# Mutations at the interface of a minibinder with a putative pterin-4-alpha-carbinolamine dehydratase

A phenylalanine projects from a helix of the target, a putative pterin-4-alpha-carinbolamine dehydratase, and meets aromatic and methionine side chains of a 65-residue minibinder. The site extends along this helix and onto neighboring strands.

Target sequence: MKTLTEEQIKERLEKLEYWDLEEGFLVTSLDFKDFADAFAMMTRIAFEAEALQHHPEWSNVYNNLTIRLNTHDADGITEKDFKLATRIEEIIKG

Starting binder sequence: RHIKFDPDDPDYEERMERLATEGAREFLKMGLTPEEVFKHMPSDPSEEDYETGLQWLKEAYAALQ

The predicted pose of the binder on its target:
Amino acid sequence: MKTLTEEQIKERLEKLEYWDLEEGFLVTSLDFKDFADAFAMMTRIAFEAEALQHHPEWSNVYNNLTIRLNTHDADGITEKDFKLATRIEEIIKG
Amino acid sequence: RHIKFDPDDPDYEERMERLATEGAREFLKMGLTPEEVFKHMPSDPSEEDYETGLQWLKEAYAALQ
């Protein structure tokens, strides 16, 4: 599995609105009205993660959902991370 | 980045309901019960949040059947 270079990551990130590179992860944070709405988003994203067989490191506290993507087995960021990040961005945009 | 979903947006409730239904439909196709869906989530919710999410998911499942 091929990791992307920092230059490749930055180039790909220019095409996305909601993601930043932090400490080897693609990261975004979402706030909703309440837990039920955050849970709805989590449910939608979990399906995409299962479909891609690529699962985020993510956390939820009440109305906040923080999503962190990398490919642990490759020790870096790969095409799978960007594929999932792109799908999530499409969901966010509605 | 930090994104706030504006609950006063007239489309907000419709978007959240659509997200919920789409997610629930796919987990129902996988044969998972509402309780089992929580195994795919990143949270360890409070008892109140767990009951809220579980009730929400049960209602979504009922609407799909």

All structures and binding outcomes here are computer predictions, not measurements. Each mutant is made from and compared with the working design, the best binder up to that point.

## P45->I

Binder P45 lies in a loop and touches target F35. With isoleucine here, the binder is predicted to bind far more tightly, and this mutant becomes the working design. I45 keeps F35 and also reaches target M42 and N60, while binder P42 and D44 gain contacts with target N60 and S59, respectively. The branched side chain probably fills a hydrophobic space that proline leaves open.

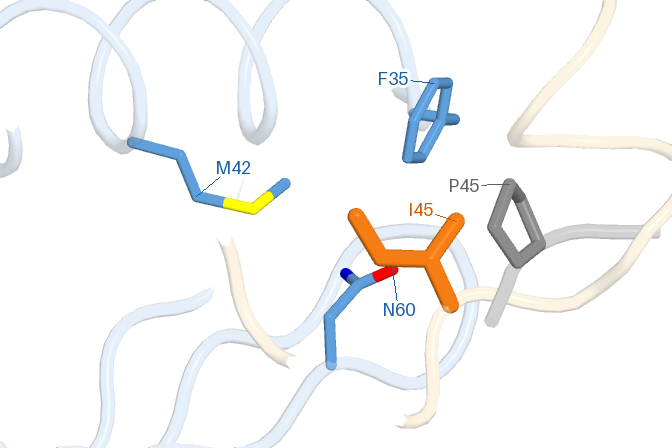
P45->I, with the old side chain in gray, the new one in orange, and target F35, M42 and N60 in blue. Throughout, dashed lines are the polar contacts of just the one model drawn; the description keeps to bonds found in a majority of the models.

## F27->Y

F27, in binder helix 1, rests against target T43, A46 and F47. The calculation disfavors tyrosine, so phenylalanine stays. Y27 keeps these neighbors and adds hydrogen bonds to the backbone of A46 and F47, while binder H40 loses contact with target E50. The new bonds may not repay the cost of removing the hydroxyl from water.

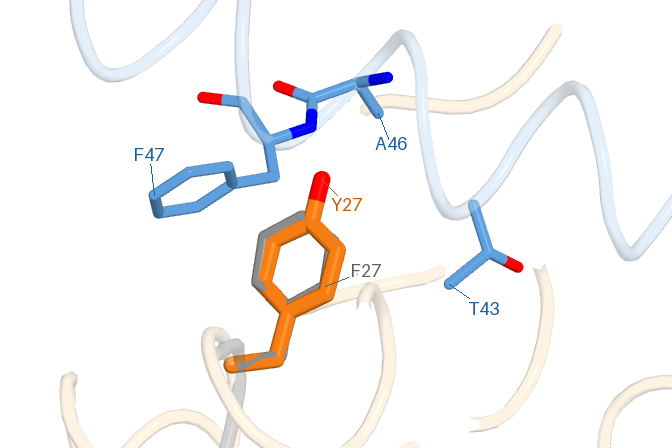
F27->Y beside target T43, A46 and F47.

## W56->M

In binder helix 3, W56 contacts target F39 and A40. The methionine mutant is predicted to bind more tightly and is carried forward. M56 touches target A36 and F39, and binder L57 now meets F39 too. A flexible chain may fit around this ring better than a rigid indole does.

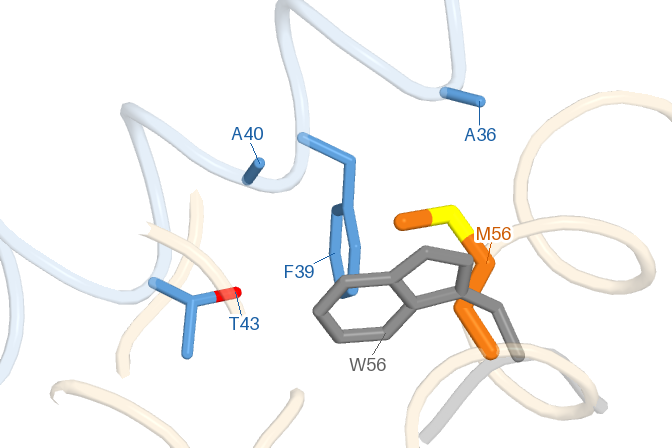
W56->M with target A36, F39, A40 and T43.

## G23->K

G23 in binder helix 1 only grazes target T43 and R44. Predicted binding is much weaker with lysine, and the mutation is dropped. K23 contacts target R44 and F47, bringing its positive charge close to the arginine, and binder A20 loses target A40. Repulsion and crowding between the helices are both plausible causes.

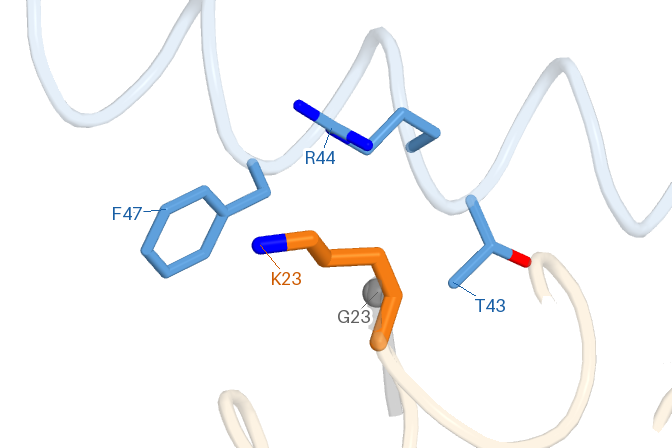
G23->K near target T43, R44 and F47.

## L57->V

Binder L57, in helix 3, lies against target F39. Valine leaves predicted binding essentially unchanged, and the working design keeps leucine. V57 still reaches F39, so the shorter hydrophobic side chain appears sufficient.

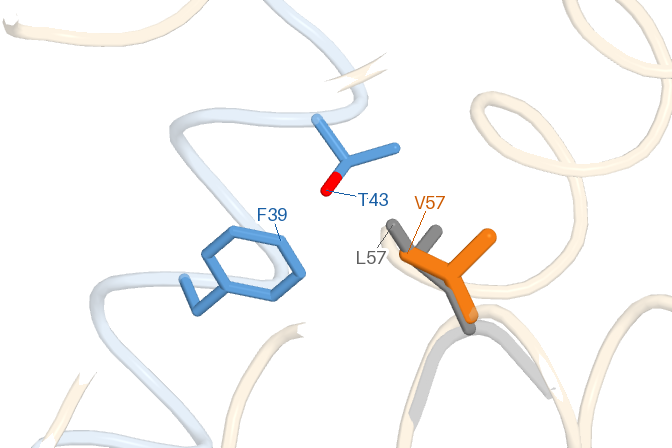
L57->V with target F39 and T43.

## E26->N

E26 of binder helix 1 touches target F47. The calculation has no clear preference between glutamate and asparagine, so E26 remains. N26 maintains the contact, which suggests that the negative charge contributes little.

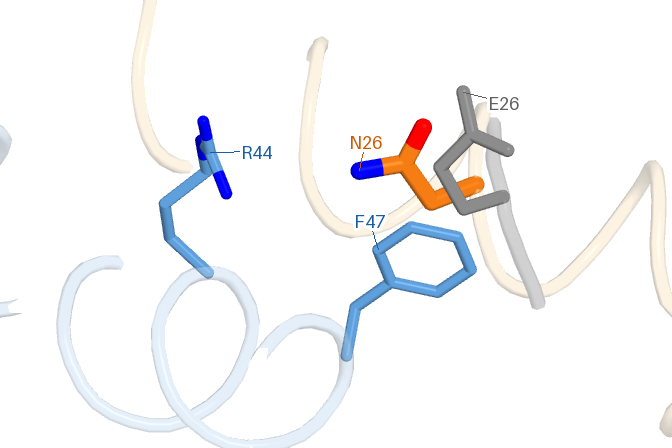
E26->N beside target R44 and F47.

## R15->M

Binder R15, in helix 1, donates a hydrogen bond to the backbone of target I92. The methionine mutant is predicted to bind about equally well and is not retained. M15 trades that bond for nonpolar contact with target M41 and I92. Among other shifts, binder R18 bonds to the backbone of target I91, and binder E13 loses its salt bridge to target K33. The gains and losses may cancel.

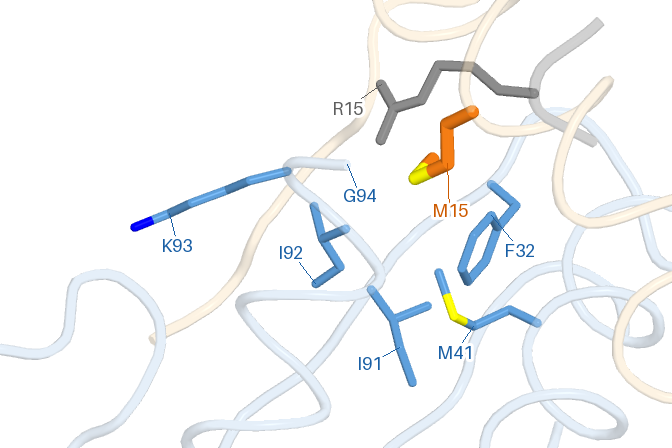
R15->M with target M41, I91 and I92.

## H2->N

H2, on the binder's strand, touches target S29 and D31 and hydrogen-bonds to the latter. Asparagine makes no appreciable difference to the prediction, and histidine stays. N2 preserves only the hydrogen bond, implying that the ring's other contacts are dispensable.

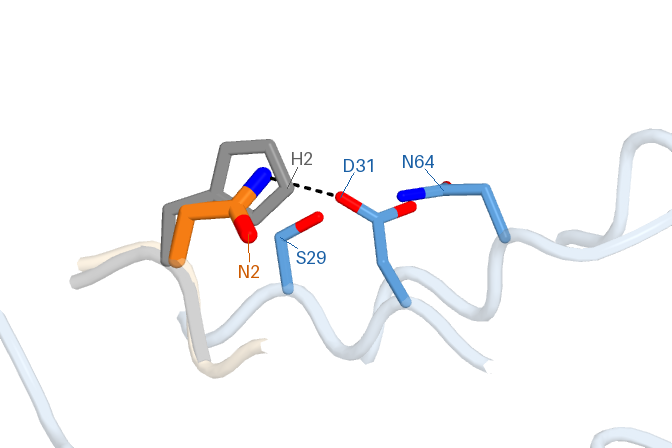
H2->N near target S29, D31 and N64.

## F27->L

Leucine replaces the binder ring that lies against target T43, A46 and F47. Computed binding holds level, and the working design is unchanged. L27 keeps A46 and F47 but loses T43, while binder H40 exchanges target E50 for H55 and W58. An aromatic ring does not seem essential here.

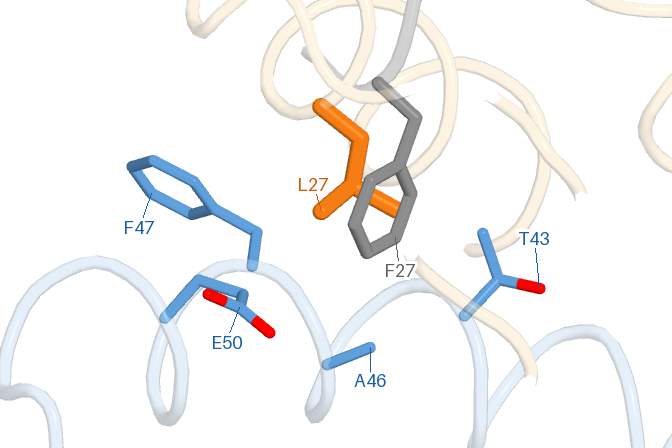
F27->L with target T43, A46, F47 and E50.

## A20->M

A20 in binder helix 1 contacts target A40. Methionine is favored by the calculation and joins the working design. M20 extends across target F39, A40 and T43, probably covering surface that a methyl group cannot reach. The gain comes even though binder E13 now sits near the like-charged target D37.

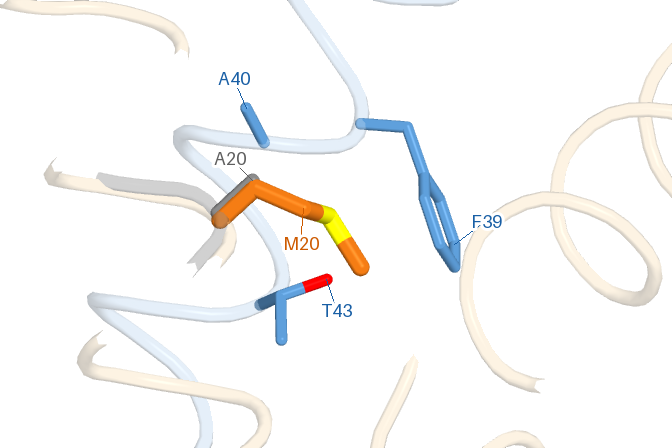
A20->M beside target F39, A40 and T43.

## P7->I

Binder P7 occupies a loop next to target K33. The isoleucine mutant has similar predicted affinity and is set aside. I7 still touches only K33. Unlike the same substitution at position 45, it finds no new partner, which may explain the flat result.

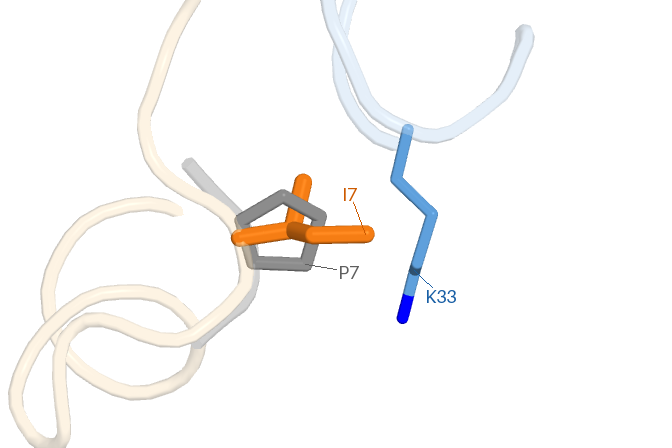
P7->I next to target K33.

## F27->W

Binder F27, which contacts target T43, A46 and F47, is enlarged to tryptophan. The change is neutral in the calculation, and F27 is retained. W27 touches target A46, F47 and E50 and hydrogen-bonds to the backbone of T43. Since both leucine and tryptophan are tolerated, the tyrosine penalty more likely reflects the placement of its hydroxyl than its size.

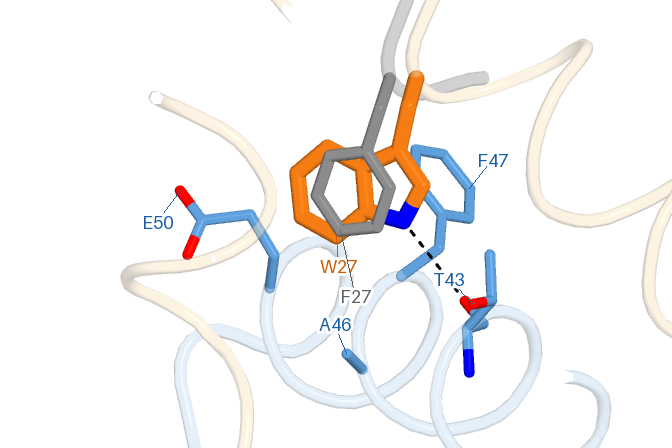
F27->W among target T43, A46, F47 and E50.

## F38->L

F38 in binder helix 2 meets target F39. With leucine, predicted binding is much the same, so the working design stands. L38 still contacts F39, suggesting that an aliphatic group can serve in place of the ring. Binder H40 loses target E50 at no evident cost.

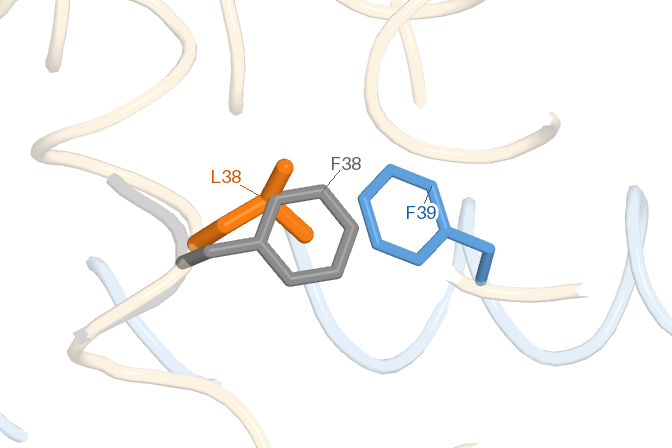
F38->L beside target F39.

## E26->W

Tryptophan replaces binder E26, the helix 1 neighbor of target F47. The mutant is neither favored nor disfavored and is not carried forward. W26 contacts target F47 and E50, while binder M30 loses E50, so one contact may simply replace another. A distant salt bridge also forms between binder R1 and target D20, without apparent benefit.

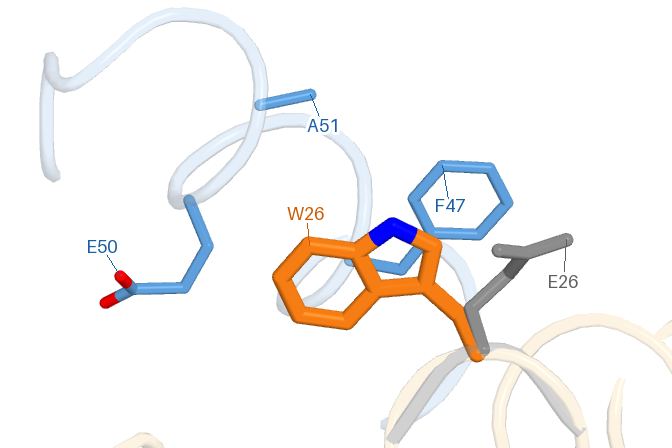
E26->W with target F47, E50 and A51.

## G53->S

G53 of binder helix 3 makes only marginal contact with target F35 and F39. The serine mutant is predicted to bind more weakly, and glycine stays. S53 lies against both rings, and no lost contact explains the decline. A polar hydroxyl may be poorly accommodated in this narrow aromatic space.

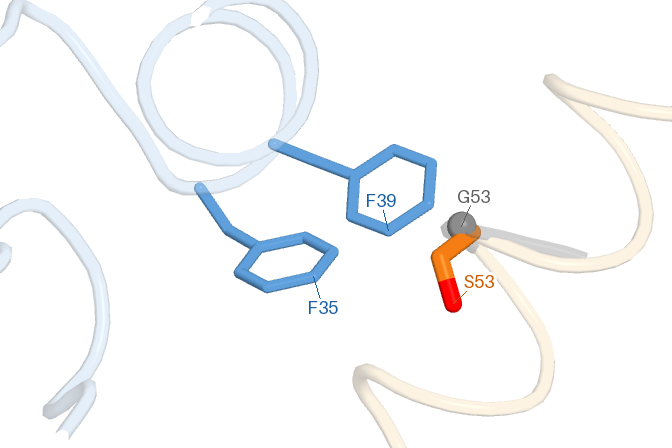
G53->S near target F35 and F39.

## D44->Q

Binder loop residue D44 touches target S59 and hydrogen-bonds to the backbone of target N60. Glutamine has little effect on computed binding and is not adopted. Q44 merely brushes N60, and binder P42 and I45 lose their contacts with it. These interactions therefore seem to matter little.

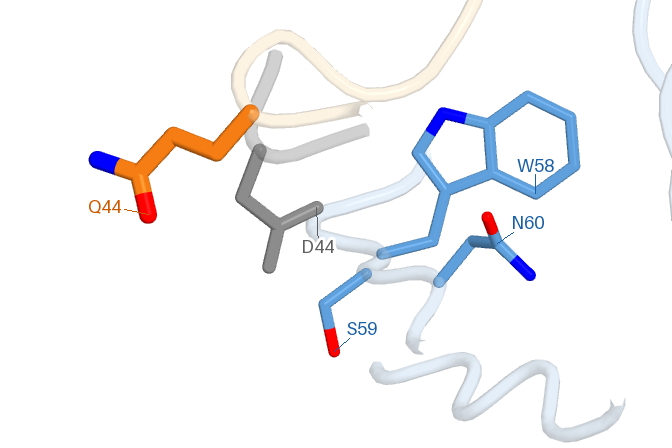
D44->Q with target W58, S59 and N60.

## M30->S

M30, in binder helix 1, lies over target F47 and E50. Serine gives a comparable prediction, and methionine is kept. S30 gives up E50 and scarcely reaches F47, which suggests that this position is peripheral.

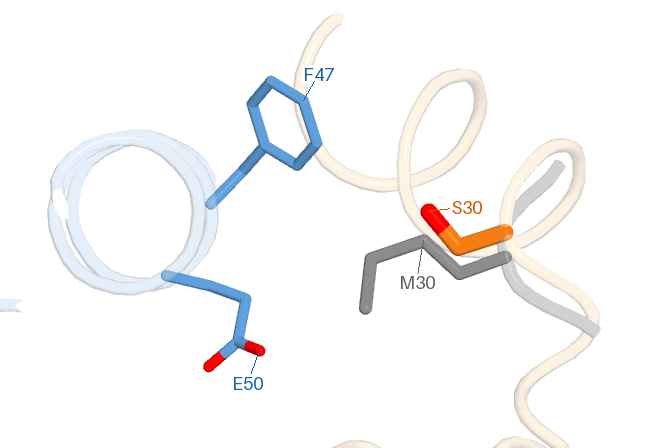
M30->S beside target F47 and E50.

## The final design

The best design combines P45->I, W56->M and A20->M and is predicted to bind far more tightly than the starting binder. Its interface is modelled with confidence.

Final binder sequence: RHIKFDPDDPDYEERMERLMTEGAREFLKMGLTPEEVFKHMPSDISEEDYETGLQMLKEAYAALQ

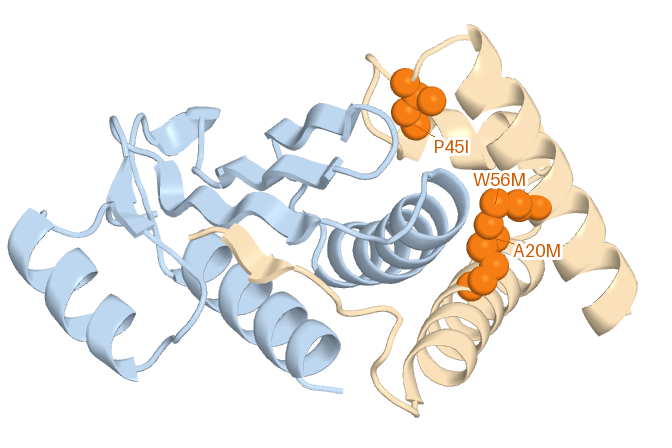
The final complex, with the target in pale blue, the binder in pale orange, and the side chains from P45->I, W56->M and A20->M as orange spheres.

## What the target wants from a binder

The predictions favor nonpolar side chains fitted around target F35, F39, M42 and T43. Isoleucine at binder position 45 gives the largest gain, and flexible methionines at 20 and 56 add to it. Binder positions 27, 38 and 57 each accept more than one hydrophobic shape, while the substitutions tried at 2, 7, 15, 26, 30 and 44 make little difference.

The modelled interface also relies on backbone pairing of binder R1, I3 and F5 with target S29 and D31. Binder F5 and M41 add hydrophobic contact, binder Y12 hydrogen-bonds to target D37, and binder E22 forms a salt bridge with target R44. No mutant tests these positions.

The calculation disfavors a lysine at binder position 23 beside target R44, and the hydroxyl-bearing serine at 53 and tyrosine at 27, although each adds contacts. It prefers glycine at 23 and 53, where the binder's helices approach the target closely, and rewards added bulk where a nonpolar side chain reaches further across the patch around target F35 and F39.